The target is the CARD domain of a putative inhibitor of apoptosis from the pig, Sus scrofa.

Target sequence: EPPNDLSLIRKNRMALFQHLTCVLPILDSLLIARVISEQEHDVIKQKTQTSLQARELIDIILVKGNYAATIFKNSLQEIDPMLYKHLFVQQ

Starting nanobody, numbered consecutively along the chain: QVQLVESGGGSVQAGGSLRLSCAASGSTLSILFMGWFRQAPGKEREGVAALWLRAKYAYYADSVKGRFTVSLDNAKNTVYLQMNSLKPEDTALYYCAALVRFPGGSGSYKIMPYWGQGTQVTVSA

None of these binders has been made or assayed, so every structure and binding effect here is a prediction.

We begin with F33->G in CDR1 and Y59->E in CDR2. F33 rests against the target's S29 and I32, and Y59 against its A33 and Y67. The mutant comes out far behind in the prediction, with no reliable placement on the target. Losing both aromatic rings probably removes too much contact, though we cannot apportion the blame.

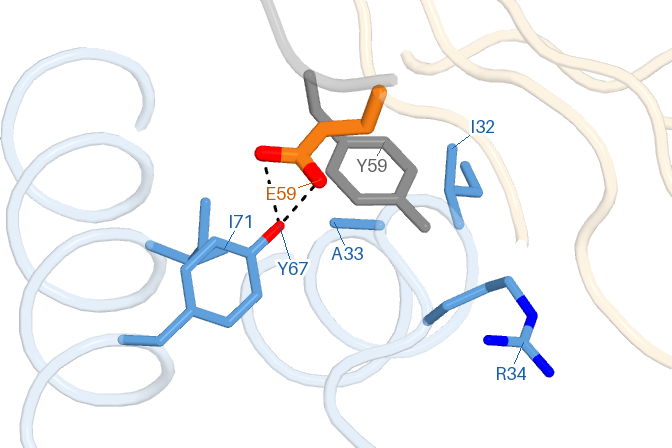
Y59->E near target I32, A33, R34, Y67 and I71, with the old side chain gray, the new one orange and target residues blue. Throughout, dashed lines are the polar contacts of just the one model drawn; the discussion ignores those that don't recur across predictions.

Still from the start, we take L53->G, A55->N and Y57->S in CDR2. The backbones of L53 and A55 hydrogen-bond to target E78, while A55 touches target N74 and Y57 covers I71 and N74. Predicted affinity decreases sharply, and the binding mode becomes uncertain. Together the mutations may loosen the loop and strip away its contact surface.

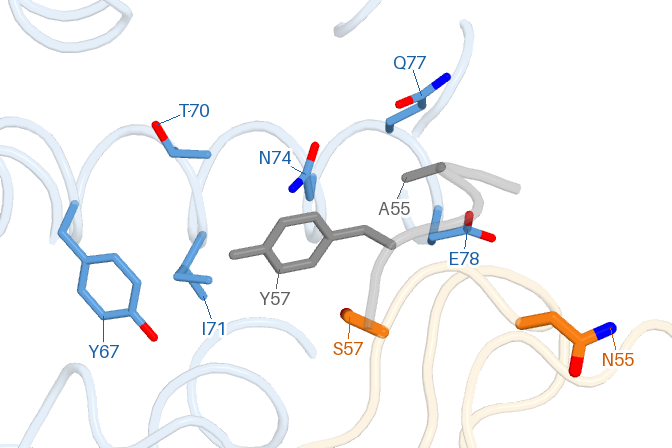
Y57->S and A55->N near target Y67, T70, I71, N74, Q77 and E78.

Next is R54->G, at an arginine that leans on target E78 and hydrogen-bonds to it through the backbone. The calculation sees little difference, so we keep the starting sequence. Glycine retains that bond, although the neighboring one from L53 disappears. The arginine side chain seems to contribute little here.

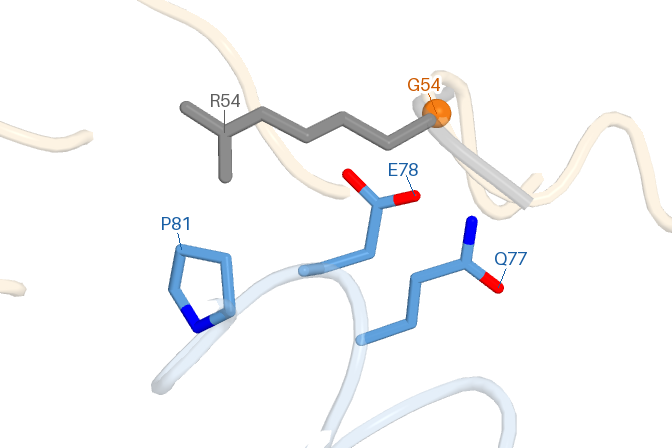
R54->G near target Q77, E78 and P81.

Now Y57->V alone replaces the ring lying over target I71 and N74. This mutant is less likely to bind, by the model, and has no dependable position. Short, branched valine may be a poor substitute in the loop as it stands.

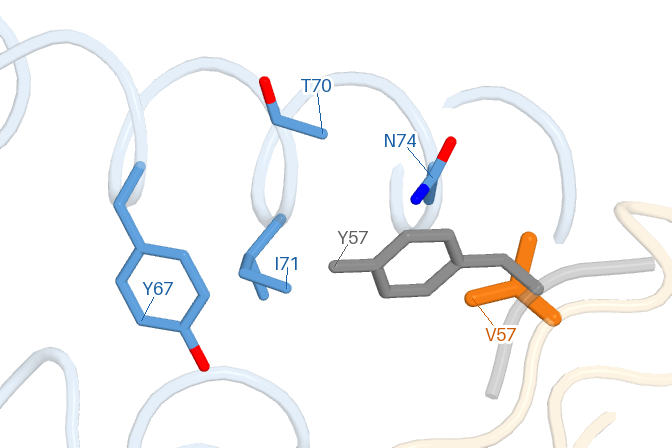
Y57->V near target Y67, T70, I71 and N74.

In CDR3 we pair Y109->P with I111->L. Y109 hydrogen-bonds to the backbone of target I79, and I111 sits against target P25 and I79. The modelled interaction gets weaker, leaving no trustworthy structure to inspect. Proline cannot donate that bond and may bend the loop, but the leucine could also be responsible.

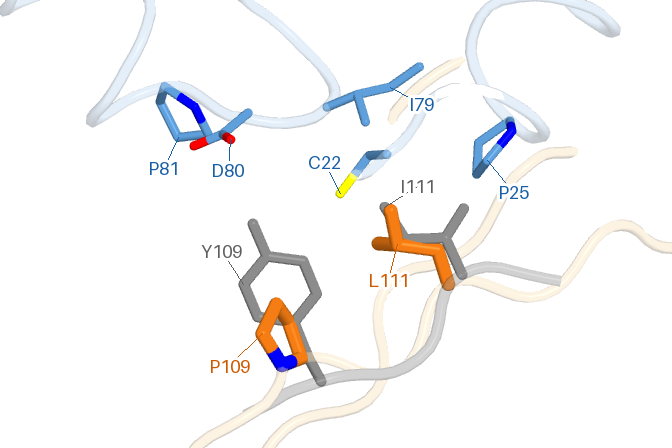
I111->L and Y109->P near target C22, P25, I79, D80 and P81.

Also in CDR3 are G104->T and P113->L. G104 has no lasting contact with the target, and P113 only grazes its D28. The mutant comes out ahead in the prediction and becomes the working design. L113 now lies firmly against D28, while T104 still makes no consistent contact. Leucine's longer reach is a plausible reason, though threonine might help shape the loop.

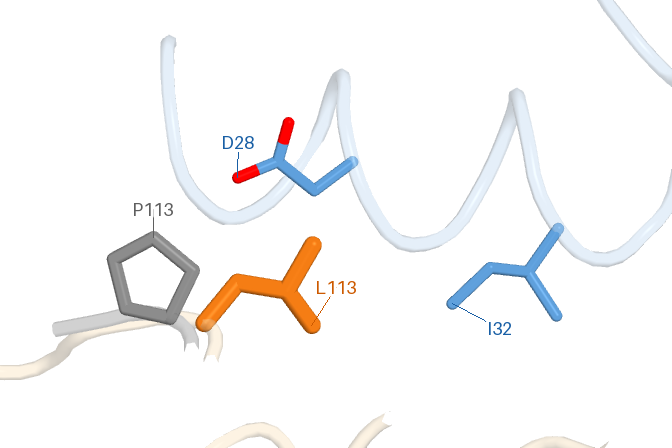
P113->L near target D28 and I32.

On that background, F33->V shrinks the side chain resting on target S29 and I32. Predicted affinity increases, and we carry valine forward. V33 merely brushes target I32 and E78, and the binder's W52 stops nestling against target S75, though their hydrogen bond remains. These contacts do not explain the gain; perhaps the ring was crowding the interface.

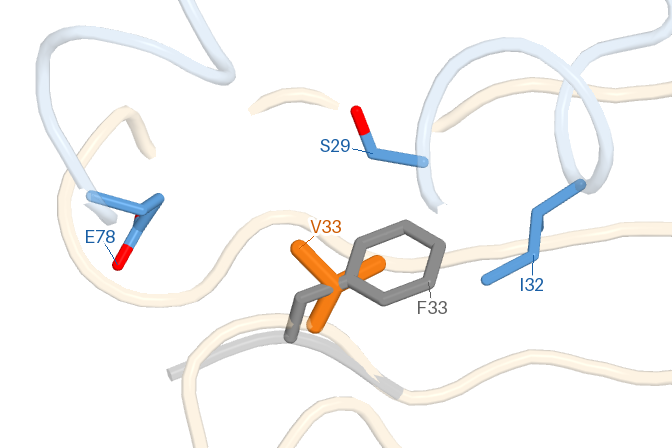
F33->V near target S29, I32 and E78.

We then combine W52->F and Y57->E in CDR2. W52 touches target A33, I71, N74 and E78 and hydrogen-bonds to S75; Y57 covers target T70, I71 and N74. The pair is favored by the calculation and joins the working design. F52 gives up the hydrogen bond but adds close contact with S29 and S75, whereas E57 only skims N74. The binder's V33 and A50 settle against target I32, while its L32, E46 and Y59 lose contacts. A smaller ring may seat better, although neither mutation is tested alone.

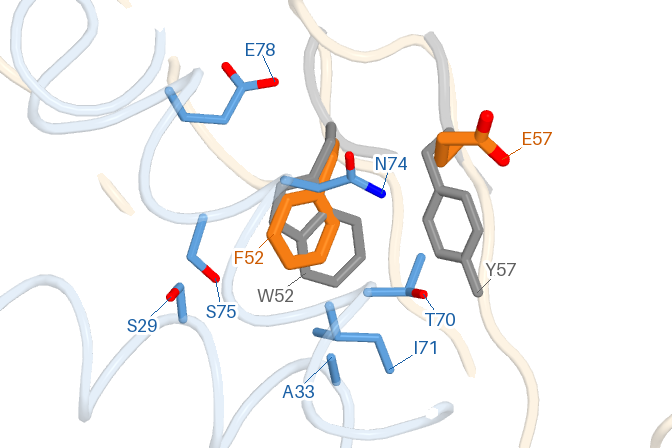
W52->F and Y57->E near target S29, A33, T70, I71, N74, S75 and E78.

M34->L changes a CDR1 residue with only a faint contact to target I32. Predicted affinity is essentially unchanged, and methionine stays. Leucine is just as marginal to the interface, and the binder's R54 slips off target Q77. Position 34 probably faces mostly into the nanobody.

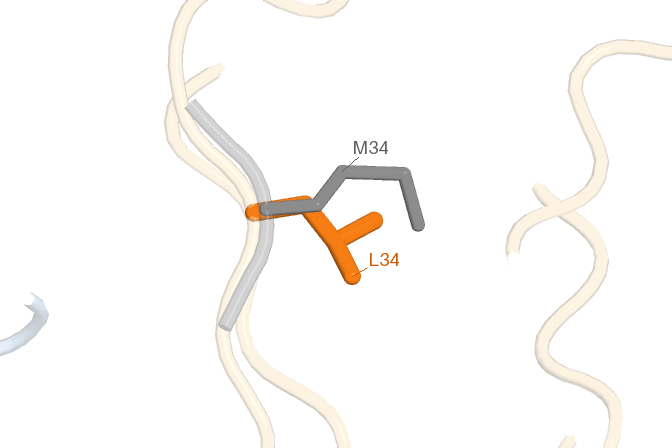
M34->L, with no target residue close enough to be drawn.

Consider Y59->V with L99->Y. By now Y59 touches target I71 and hydrogen-bonds to N74, while L99, in CDR3, fits against target P25, D28 and I79. The mutant is much less likely to bind, by the model, which finds no convincing arrangement. Valine cannot make the tyrosine's hydrogen bond, and a ring at 99 may be too bulky; either could account for the loss.

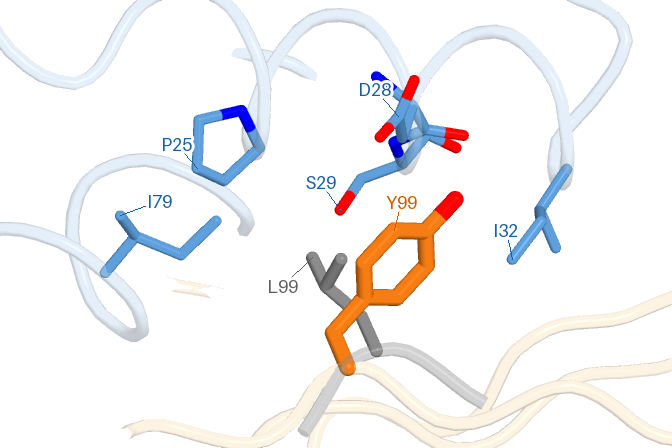
L99->Y near target P25, D28, S29, I32 and I79.

M34->A and L53->A trim two side chains. M34 hardly reaches target I32, and L53 hydrogen-bonds to target E78 through its backbone. The modelled interaction gets stronger, so both alanines enter the working design. Each keeps its predecessor's contact, which leaves the improvement unexplained at the interface.

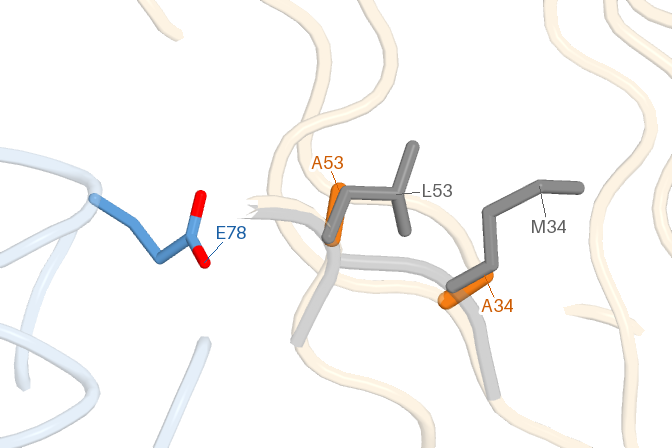
L53->A and M34->A near target E78.

Next come G35->E and F52->Y. G35 is at the very edge of contact with target I32, while F52 spans target S29, A33, I71, N74, S75 and E78. The calculation strongly disfavors this mutant. Y52 keeps only I71, N74 and E78, and E35 brushes I32 and A33. The binder's R45 loses a salt bridge to target E38 and its G47 a hydrogen bond to target R34, though R54 and W115 gain contacts. A charge beside nonpolar residues, an added hydroxyl on a snug ring, or both may be at fault.

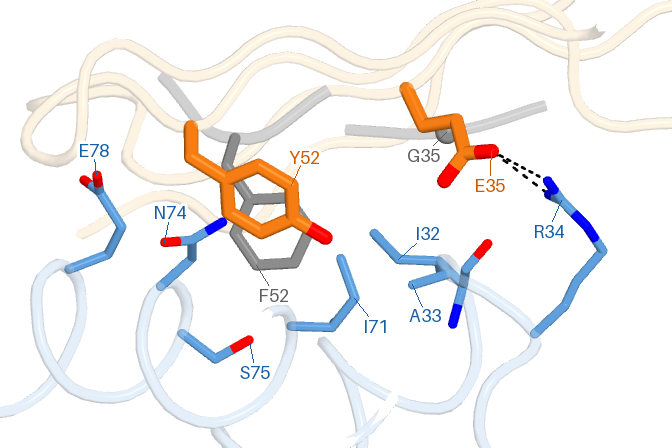
F52->Y and G35->E near target I32, A33, R34, I71, N74, S75 and E78.

Now we make G35->A, A50->I and A53->H. G35 scarcely meets target I32, A50 touches both I32 and A33, and the backbone of A53 bonds to target E78. Predicted affinity increases, and this becomes the working design. A35 now presses on I32, I50 retains both contacts, and H53 keeps the backbone bond. The binder's W115 also reaches I32 and E57 meets target N74, while V33, G47 and F52 each give up a contact. Fuller nonpolar cover around I32 is a likely reason, but no single mutation can claim the credit.

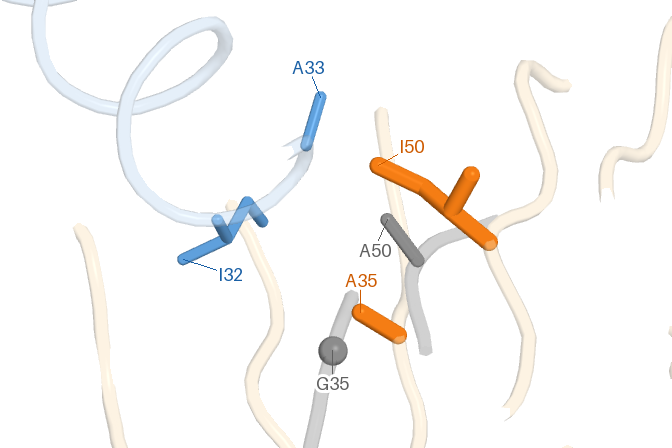
A50->I and G35->A near target I32 and A33.

F52->H, on its own, swaps the ring that sits against target I71, N74, S75 and E78. Here the modelled interaction gets much weaker. Histidine loses S75, and the binder's E57 leaves N74, although its L32 picks up target I79. The smaller, more polar ring probably fills this site poorly and costs more to remove from water.

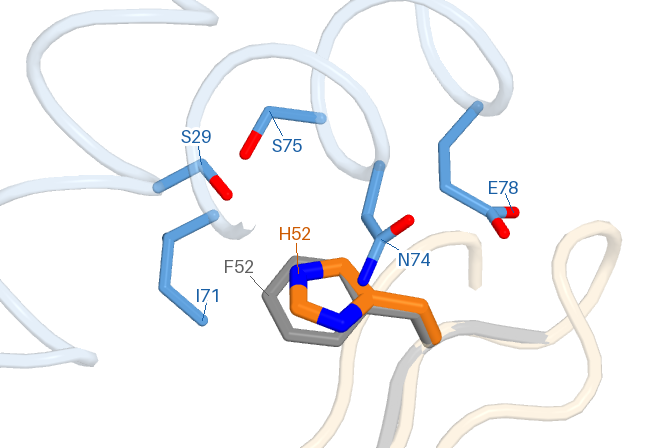
F52->H near target S29, I71, N74, S75 and E78.

We turn to I50->G, R101->Y and L113->N. I50 covers target I32 and A33, R101 lightly touches target E78 and I79, and L113 lies against target D28 and I32. The mutant comes out behind in the prediction. Neither G50 nor Y101 holds a contact, and N113 hydrogen-bonds to D28 but leaves I32, as does the binder's A35. Its Y59 loses the bond to target N74, and its R45 approaches the like-charged target R34. Uncovering I32 plausibly costs more than the new hydrogen bond returns.

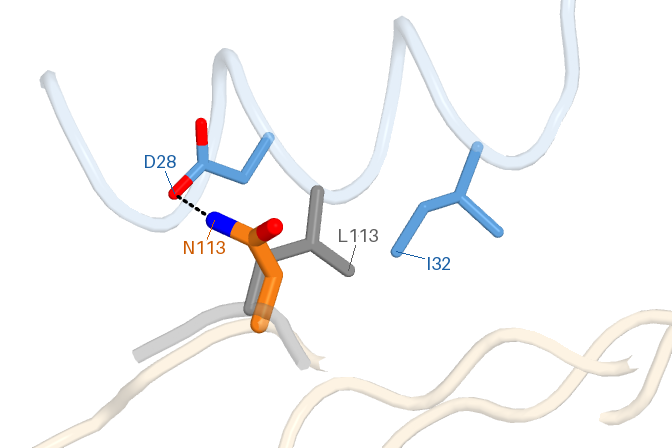
L113->N near target D28 and I32.

Take Y59->R together with L113->H. Y59 touches target Y67 and I71 and hydrogen-bonds to N74; L113 rests on target D28 and I32. This combination is disfavored by the calculation. R59 keeps only Y67. H113 retains both contacts and adds a hydrogen bond to D28, but the binder's A35 and W115 come away from I32. The loss could stem from the missing tyrosine, the thinner cover on I32, or both.

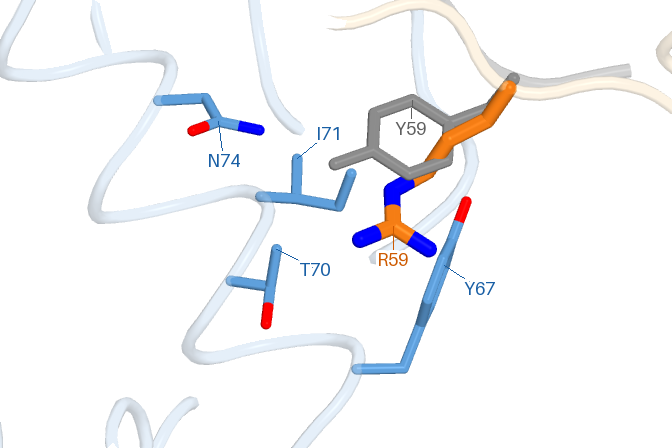
Y59->R near target Y67, T70, I71 and N74.

The best design overall is thus the working design completed by G35->A, A50->I and A53->H. Relative to the start, it carries F33->V, M34->A, G35->A, A50->I, W52->F, L53->H, Y57->E, G104->T and P113->L. It comes out far ahead in the prediction, with a confidently modelled interface.

Final sequence: QVQLVESGGGSVQAGGSLRLSCAASGSTLSILVAAWFRQAPGKEREGVAILFHRAKEAYYADSVKGRFTVSLDNAKNTVYLQMNSLKPEDTALYYCAALVRFPTGSGSYKIMLYWGQGTQVTVSA

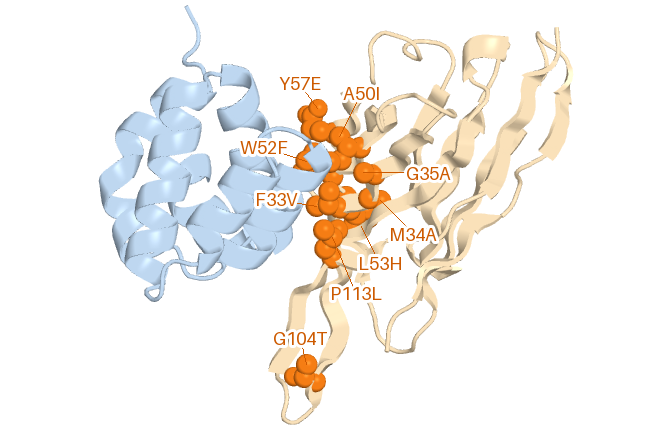
The whole final complex, with the target pale blue, the binder pale orange and side chains that differ from the start as orange spheres.

What, then, does this target want? The predictions favor nonpolar cover around its I32, supplied by the binder's A35, F37, I50, L113 and W115, with valine preferred to phenylalanine at nearby position 33. Against target I71, N74, S75 and E78, they favor phenylalanine at binder position 52, with Y59 alongside to touch target Y67 and I71 and hydrogen-bond to N74.

Binder positions 53 to 55 hold target E78 through their backbones, and the side chains at 53 and 54 appear to have some latitude. The binder's L99 and I111 provide aliphatic contact with target I79 and P25, respectively, and its R45 forms a salt bridge with target E38.

The clearest thing to avoid, by the model, is histidine at 52. Tyrosine at 52 or 99, glutamate at 35, glycine at 33 or 50, polar residues at 113 and every replacement tried for Y59 also appear in disfavored mutants, though always alongside other mutations. Where a new hydrogen bond to target D28 comes with less cover on I32, the predictions favor the design that keeps the cover.